Side-chain replacements in a nanobody modelled against cytochrome c

The binder, a 123-residue nanobody, covers a largely helical surface of cytochrome c from Pseudomonadota, where charged side chains surround a few nonpolar ones. All structures and binding outcomes here are computed from models of the complex, and none is measured.

Target sequence: MQKTTLISLLVAAVLLSACSDRVKDTHPQQLVSKRQAIFKKFTKTLEPMGLVARERQDYVKSDFMASALALQELSQQPWAYFTADGNYPPTRAKPEVWSQAGEFKQAQNNYLASVEKLVQLSGRADLPTIRASVEAVQKNCKSCHDQFRSDAPGG

Starting binder sequence: QVQLVESGGGLAKPGGSLRLSCVATGTISDLNIMGWYRQAPGKDRELVAEINFLGDPNYADSVKGRFTISRDDAKNAVYLQMSDLKSEDTAVYYCNIDLGFVPRRGGGAYDYWGQGTRVTVSS

Backbone model:
Amino acid sequence: MQKTTLISLLVAAVLLSACSDRVKDTHPQQLVSKRQAIFKKFTKTLEPMGLVARERQDYVKSDFMASALALQELSQQPWAYFTADGNYPPTRAKPEVWSQAGEFKQAQNNYLASVEKLVQLSGRADLPTIRASVEAVQKNCKSCHDQFRSDAPGG
Amino acid sequence: QVQLVESGGGLAKPGGSLRLSCVATGTISDLNIMGWYRQAPGKDRELVAEINFLGDPNYADSVKGRFTISRDDAKNAVYLQMSDLKSEDTAVYYCNIDLGFVPRRGGGAYDYWGQGTRVTVSS
Repeated sequence: MQKTTLISLLVAAVLLSACSDRVKDTHPQQLVSKRQAIFKKFTKTLEPMGLVARERQDYVKSDFMASALALQELSQQPWAYFTADGNYPPTRAKPEVWSQAGEFKQAQNNYLASVEKLVQLSGRADLPTIRASVEAVQKNCKSCHDQFRSDAPGG
Repeated sequence: QVQLVESGGGLAKPGGSLRLSCVATGTISDLNIMGWYRQAPGKDRELVAEINFLGDPNYADSVKGRFTISRDDAKNAVYLQMSDLKSEDTAVYYCNIDLGFVPRRGGGAYDYWGQGTRVTVSS
């Protein structure tokens, strides 16, 4: 009776203390932490281009081109961290990343194509053209996240 | 035409909590930034919190750790959970939805504002 009660309390306490923000990535290659850090850099790199597209920041072609090239470099990096053993806490990736790998690859390719187009236009296209290209990148970000990223902050 | 309907304002005591809600009527692009601004008497309107279309929030330093912004794209809604309220939080709070083609300084696409909801924090 007492031994069973103690085991039950320890399991409950561990589960209650497991928040996604506090769960460390204990995987030997830290797959979740590495891809999450890279995606955070996507957001930081894309943010100023979004401000230009919304005309909250001046369109300076050289600065915009530098951001587009930086985003293209970053965009090659996270996919290696979606190996078969990459679905573990604290991931926010849905199981569909692995169970629907063909669809995940298509979303990746759509995103990468939109970034390539953005780079091709940067440094020479006018603001309306740049706005449309930024929106295409953002739509691919949202489409992939809606299908493959969990909605809950803890998941 | 888009209209923003705010609710949840009112009177609170210091240390108390309020939850503001804002629901957009009509059709809006989902590539938006939703946010809350506030204006105290005699002061300029200031950003309180905003949340982009990917769910990434940004907070004013004065409210970090006390306020939480969230959004519900299915309802076209944005929420502000205010906790540990202070007298300096007293203001009219305005919902904003930035649809991405309206420069705040000169025109363009669409930027919608609510009518405001009053929050008063007093002992």

Numbering is sequential along each chain, not by an antibody scheme. Each round alters the binder and is compared with the reference, the best design so far. Initially, binder loops CDR1 and CDR2 lie against the target helix running from Glu135 to His145, while CDR1 and CDR3 also reach target Arg54.

Round 1. Three CDR3 residues without lasting target contacts are replaced: leucine 99 to glycine, valine 102 to serine and glycine 106 to arginine. Taken on its own, this set is predicted to favor binding strongly, and it becomes the reference. The binder repositions, its Gly99 grazing target Arg54, while its Leu31 gains a backbone hydrogen bond to that arginine and its Asp98 rests against it. The benefit may come from a reshaped loop, although no single replacement can be credited.

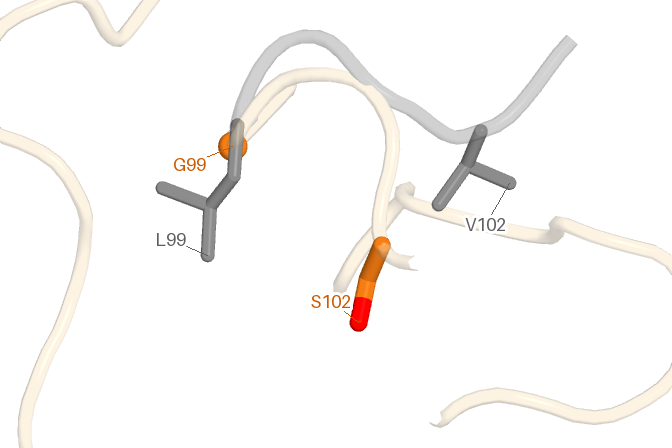
Leucine 99 to glycine and valine 102 to serine, with old side chains gray and new ones orange; target residues, blue in other close-ups, are too distant to appear. Throughout, dashed lines are the polar contacts of just the one model drawn; only those that persist from model to model count as bonds in the text.

Round 2. In CDR2, the replacements are leucine 54 to glutamine and aspartate 56 to threonine. The leucine lies against target Cys141, Lys142 and His145, and the aspartate brushes target Thr43. So edited, the binder is expected to bind less strongly, and the reference stands. It shifts, with both new residues hydrogen-bonding to target Asp126, and Gln54 also to target Thr129. These polar contacts apparently fail to repay the lost nonpolar packing.

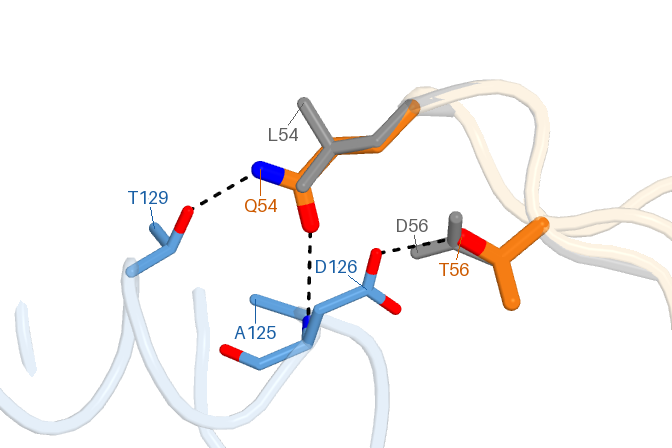
Leucine 54 to glutamine and aspartate 56 to threonine near target Ala125, Asp126 and Thr129, with the old binder superposed on the new pose.

Round 3. The replacements are isoleucine 33 to tryptophan, in CDR1 against target Arg54, and phenylalanine 53 to leucine, in CDR2 against target Gln138 and Lys142. With these in place, predicted engagement is far worse than for the reference. The model yields no reliable arrangement, so new contacts are unknown. Tryptophan may crowd the arginine, or leucine may cover too little of the helix.

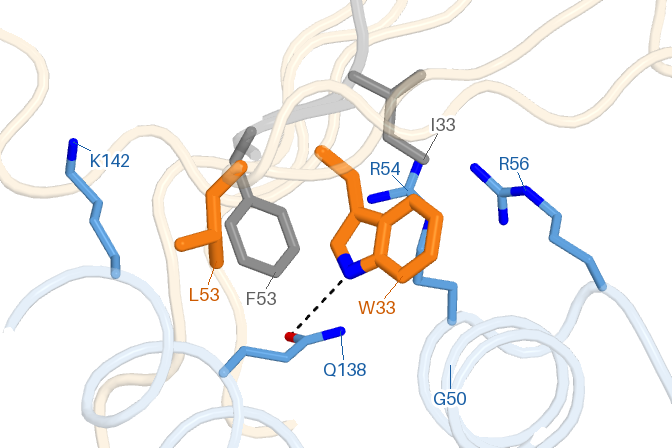
Isoleucine 33 to tryptophan and phenylalanine 53 to leucine, with target Arg54, Arg56, Gln138 and Lys142.

Round 4. This round combines leucine 54 to tryptophan, at target Cys141, Lys142 and His145, with serine 102 to valine, at a position without regular contact. The computed result points to a large loss in affinity, and the pair is dropped. Binder Trp54 keeps Cys141 and His145, reaches target Leu46 and makes a backbone hydrogen bond to target Arg149, but leaves Lys142. The bulky ring may fit poorly, though Val102, still out of contact, could also contribute.

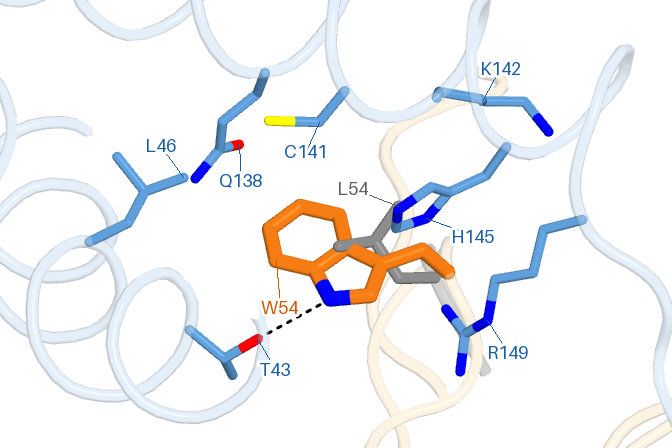
Leucine 54 to tryptophan among target Leu46, Cys141, Lys142, His145 and Arg149.

Round 5. The replacements are isoleucine 51 to leucine in CDR2 and alanine 109 to proline in CDR3; neither original residue consistently touches the target. Following them, the modelled complex is more stable, and both are carried forward. Neither new residue makes a lasting contact, but binder Phe53 trades target Lys142 for Cys141, and binder Asp98 stops packing against target Arg54. Proline may stiffen CDR3, although the contacts do not explain the gain.

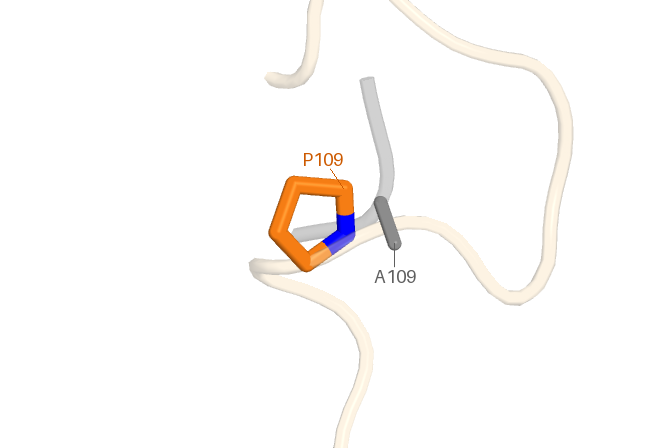
Alanine 109 to proline, with no target residue near enough to draw.

Round 6. Isoleucine 33 to proline alters a residue resting on target Arg54, and serine 102 to threonine alters one skimming target Ala53, Glu55 and Arg131. Taken on its own, this pair is predicted to disfavor binding and is not kept. Binder Pro33 only grazes Arg54, Thr102 loses contact, and binder Asp30 approaches the similarly charged target Asp146. Poorer packing and repulsion may outweigh new contacts from binder Pro103 to target Arg131 and binder Arg104 to the target Glu55 backbone.

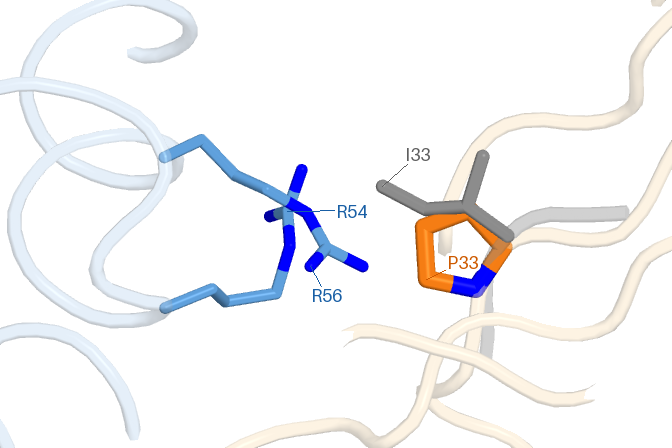
Isoleucine 33 to proline beside target Arg54 and Arg56.

Round 7. The replacements are leucine 54 to phenylalanine and serine 102 to arginine. The leucine meets target Cys141, Lys142 and His145 and bonds through the backbone to target Arg149; the serine has only glancing contacts. If so edited, the binder is expected to bind much less strongly, leaving the reference unchanged. In a shifted pose, Phe54 keeps Cys141 but otherwise turns to target Thr43 and Leu46, Arg102 sits clear, and binder Asp56 loses its salt bridge with Arg149. The ring plausibly displaces CDR2.

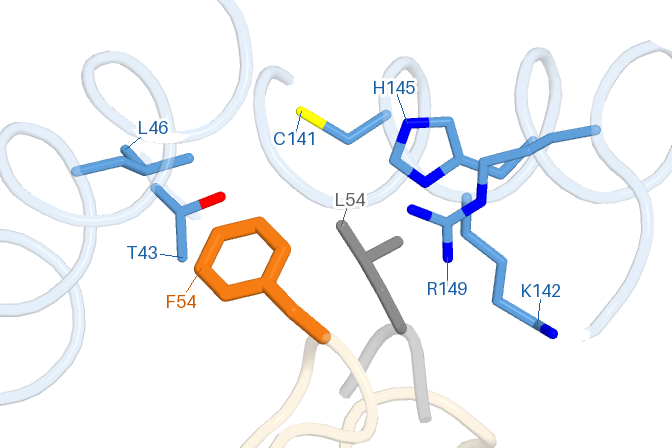
Leucine 54 to phenylalanine with target Thr43, Leu46, Cys141, Lys142, His145 and Arg149.

Round 8. Glutamate 50 to glutamine neutralizes a CDR2 charge near target Glu47, and aspartate 98 to serine neutralizes a CDR3 charge paired with target Arg54 and Arg56. With both in place, modelled engagement is far poorer than for the reference, and no dependable placement emerges. Removing a like charge should be harmless or helpful, so the loss of the aspartate's salt bridges is the likelier cause.

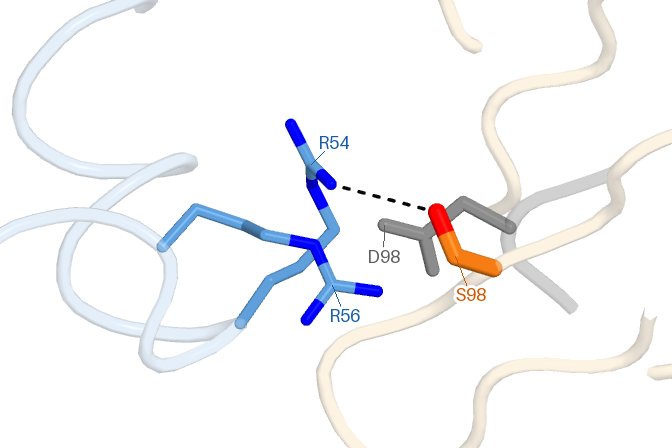
Aspartate 98 to serine beside target Arg54 and Arg56.

Round 9. The replacements are asparagine 52 to arginine, in light contact with target Thr43, and aspartate 98 to tyrosine, salt-bridged to target Arg54 and Arg56. The prediction is a large loss in affinity, and both are discarded. The binder's position is unresolved. Tyrosine, like serine, cannot offset the arginines' charge, which again suggests a need for an acid, although binder Arg52 may also interfere.

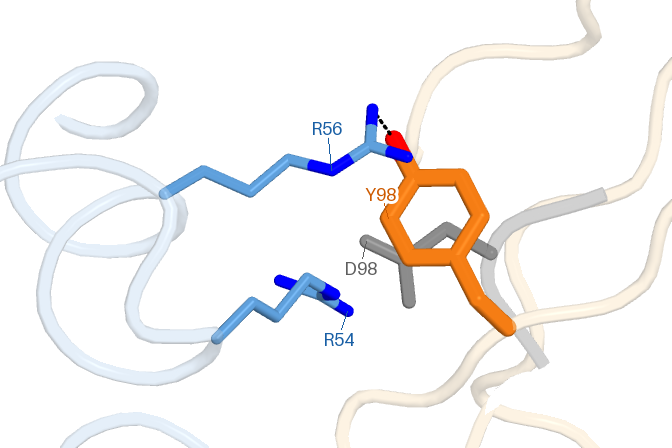
Aspartate 98 to tyrosine beside target Arg54 and Arg56.

Round 10. This round combines phenylalanine 53 to valine, leucine 54 to tryptophan and arginine 106 to tyrosine. The phenylalanine covers target Leu46, Gln138 and Cys141, the leucine occupies its site at target Cys141, Lys142 and His145, and the arginine lies near target Arg56. Following these replacements, the computed complex is far less stable, and the reference stands. No trustworthy pose results; shrinking one CDR2 side chain while enlarging its neighbor may spoil their joint fit.

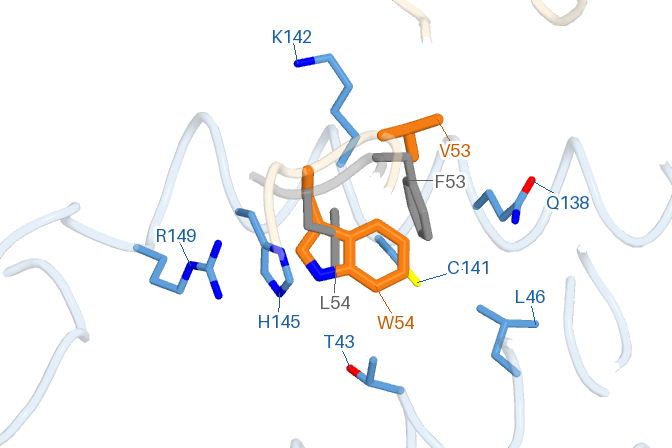
Phenylalanine 53 to valine and leucine 54 to tryptophan, with target Leu46, Gln138, Cys141, Lys142 and His145.

Round 11. The replacements are phenylalanine 53 to arginine and leucine 54 to isoleucine, which flank target Cys141, and serine 102 to threonine, which skims target Ala53, Glu55 and Arg131. Taken on its own, this set is predicted to disfavor binding strongly and is set aside. The model cannot place the binder with confidence. Arginine puts a positive charge on a nonpolar patch near target Lys142, and isoleucine branches differently from leucine; either could be responsible.

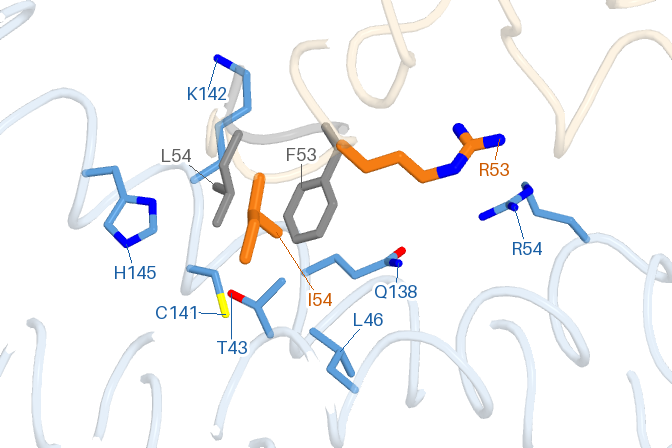
Phenylalanine 53 to arginine and leucine 54 to isoleucine, with target Leu46, Gln138, Cys141, Lys142 and His145.

Round 12. Serine 102 to arginine alters the same glancing CDR3 contact, and arginine 106 to serine alters the residue near target Arg56. So edited, the binder is expected to bind more strongly, and it becomes the reference. Binder Arg102 brushes target Arg54 and Arg131, Ser106 is out of contact, and binder Tyr110 settles against Arg56, although binder Asp98 loses its bridge to Arg54. Relief of repulsion at Arg56 may explain the gain. Arg102 is tolerated here, which points to Phe54 in round 7.

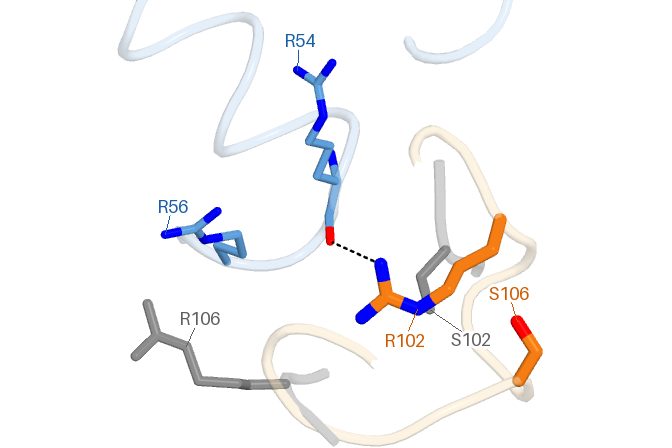
Serine 102 to arginine and arginine 106 to serine, with target Arg54 and Arg56.

Round 13. The replacements are glycine 55 to lysine, at a CDR2 position clear of the target, and arginine 104 to glutamine, against target Glu55. With these in place, predicted engagement falls far below that of the reference. Binder Lys55 forms a salt bridge with target Asp151, but Gln104 loses contact, the pose moves, and binder Phe53 leaves target Leu46. Losing glycine's flexibility or the arginine's contact may cost more than the added charge pairing returns.

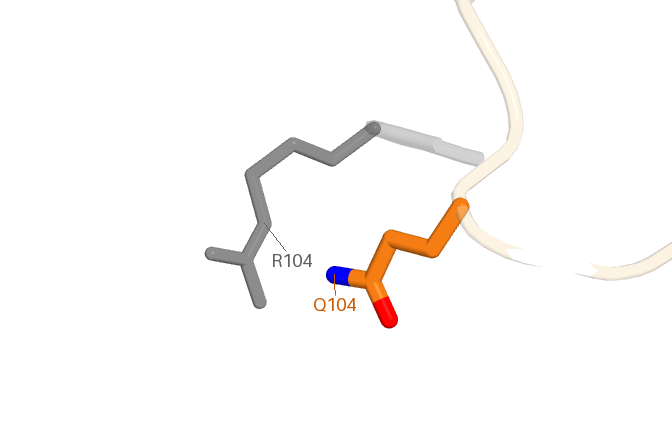
Arginine 104 to glutamine, with the old binder superposed on the new pose and no target residue in range.

Round 14. This round pairs isoleucine 33 to valine, on target Arg54, with leucine 54 to phenylalanine, on target Cys141, Lys142 and His145. The computed result indicates a large loss in affinity, and neither is retained. No reliable complex is obtained. Phenylalanine may again fit poorly, and the shorter valine may cover less of the arginine.

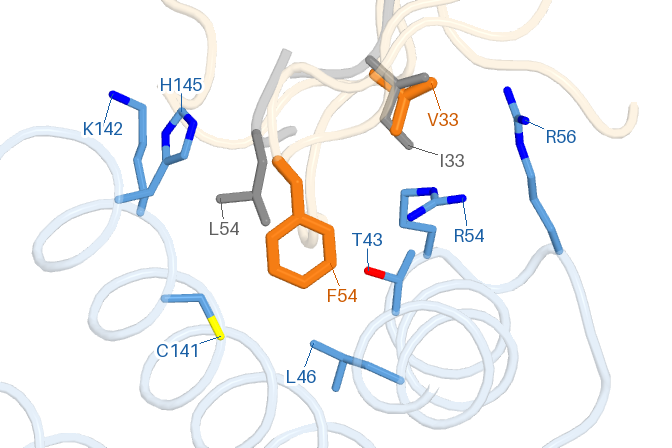
Isoleucine 33 to valine and leucine 54 to phenylalanine, with target Arg54, Cys141, Lys142 and His145.

Round 15. The replacements are leucine 54 to glycine, at the same helical site, and glycine 100 to serine, which grazes target Arg54 from CDR3. Following them, the modelled complex is much less stable, so the reference remains. The binder's placement is uncertain. Glycine offers no side chain to pack against the helix, and serine may restrict the CDR3 backbone.

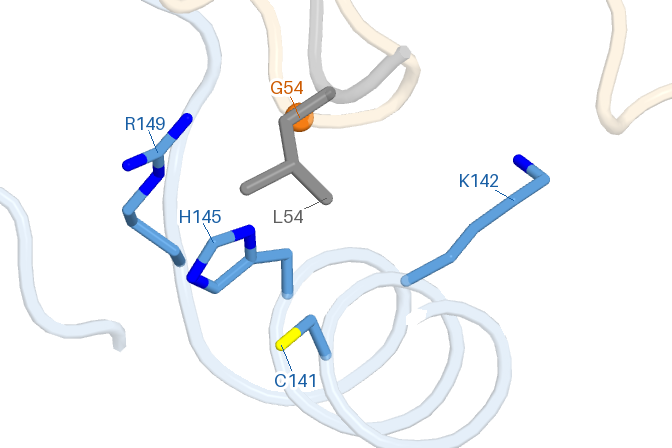
Leucine 54 to glycine with target Cys141, Lys142, His145 and Arg149.

Round 16. This round combines asparagine 58 to aspartate, proline 103 to isoleucine and serine 106 to arginine. Only the proline touches the target, lightly, at Glu55 and Arg131. Taken on its own, this set is predicted to disfavor binding and is not kept. None of the new residues holds a contact, and binder Tyr110 leaves target Arg56. The result is consistent with a cost for Arg106, but the contacts offer little explanation.

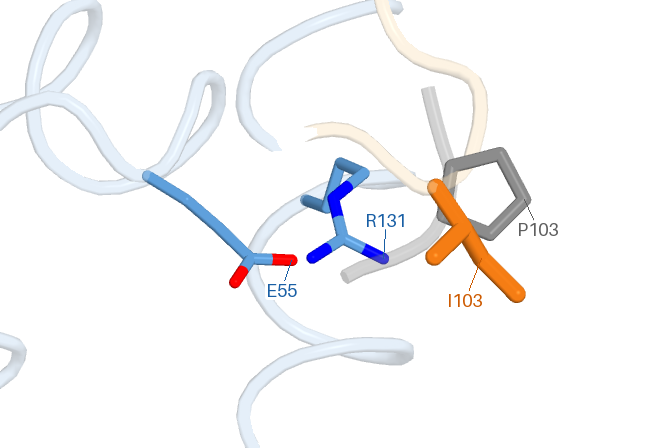
Proline 103 to isoleucine near target Glu55 and Arg131.

Round 17. The replacements are aspartate 30 to lysine, in CDR1 against target Lys142, and proline 103 to isoleucine, lightly touching target Glu55 and Arg131. If so edited, the binder is expected to bind less strongly, and the reference stands. Binder Ile103 now lies firmly against both its neighbors, but Lys30 only grazes Lys142, and binder Tyr110 again leaves target Arg56. Repulsion between the lysines is a plausible cause.

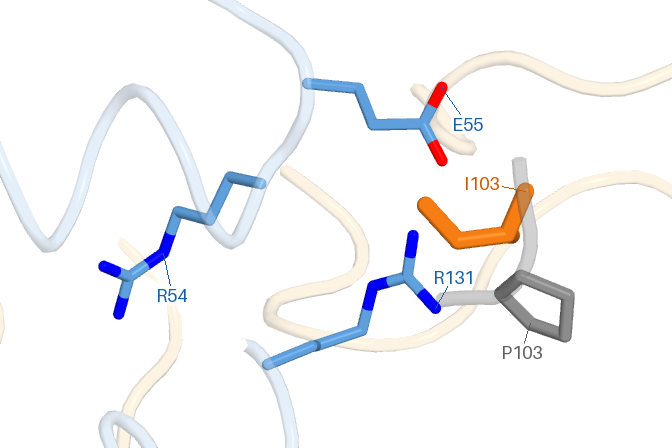
Proline 103 to isoleucine with target Arg54, Glu55 and Arg131.

Round 18. This round pairs phenylalanine 101 to leucine with proline 103 to isoleucine. The phenylalanine spans target Ala53, Arg54, Arg131, Val134, Glu135 and Gln138, and the proline skims Glu55 and Arg131. With both in place, predicted engagement is better than for the reference, and both are adopted. Binder Leu101 gives up only Gln138, while Ile103 rests on Arg54, Glu55 and Arg131. Binder Asp98 regains its bridge to Arg54, and binder Gly100 and Gly108 form backbone hydrogen bonds to Arg54 and Glu55, respectively, although binder Tyr110 leaves target Arg56. The smaller leucine may let CDR3 settle closer, but neither replacement is tested alone.

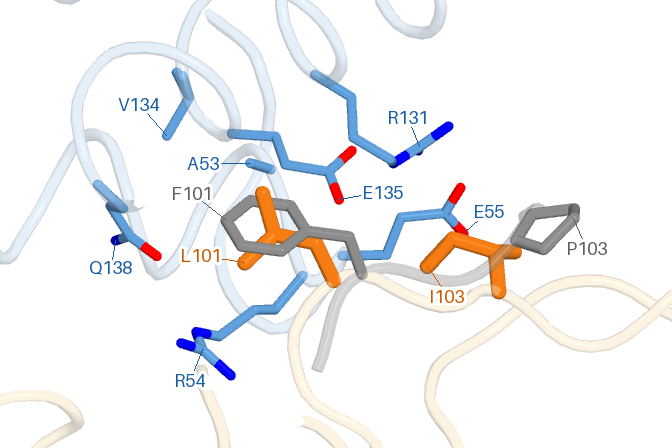
Phenylalanine 101 to leucine and proline 103 to isoleucine, with target Ala53, Arg54, Glu55, Arg131, Val134 and Glu135.

The round 18 design is the best overall, with a confidently modelled interface and predicted binding far better than the start. It carries the new residues Leu51, Gly99, Leu101, Arg102, Ile103, Ser106 and Pro109.

Final binder sequence: QVQLVESGGGLAKPGGSLRLSCVATGTISDLNIMGWYRQAPGKDRELVAELNFLGDPNYADSVKGRFTISRDDAKNAVYLQMSDLKSEDTAVYYCNIDGGLRIRRSGGPYDYWGQGTRVTVSS

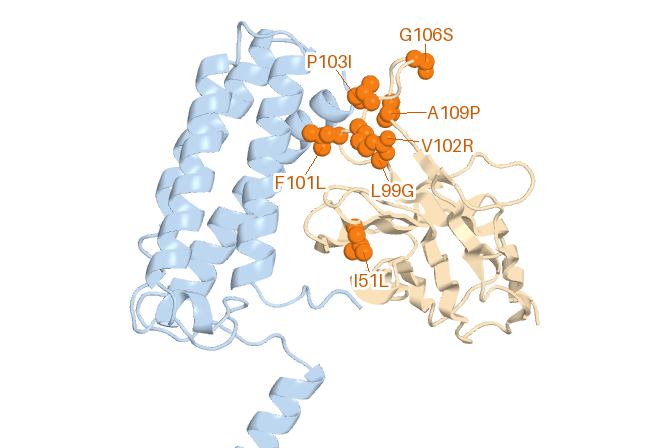
The final complex, with the target pale blue, the binder pale orange and side chains differing from the start as orange spheres.

The predictions favor a binder that holds two neighboring regions, although all replacements were tested in combination. At target Leu46 and the helix from Gln138 to His145, they favor nonpolar residues of particular shape: phenylalanine at binder position 53 and leucine at 54, with binder Leu31 alongside. Acids suit the basic rim, binder Asp30 at target Lys142 and binder Asp56 at target Arg149. Around target Arg54 and Arg56, they favor aspartate at binder position 98, supported by binder Asp111, isoleucine at 33, and a close-lying CDR3 that makes backbone hydrogen bonds. Aliphatic side chains at binder positions 101 and 103 together suit the stretch toward target Arg131 and Val134.

The predictions argue against aromatic, polar or absent side chains at binder position 54, against replacing binder Phe53 or Ile33, and against neutralizing binder Asp98. Added positive charge facing target Lys142 or Arg56 also appears best avoided, as do new polar contacts that come with displacement of the CDR2 packing.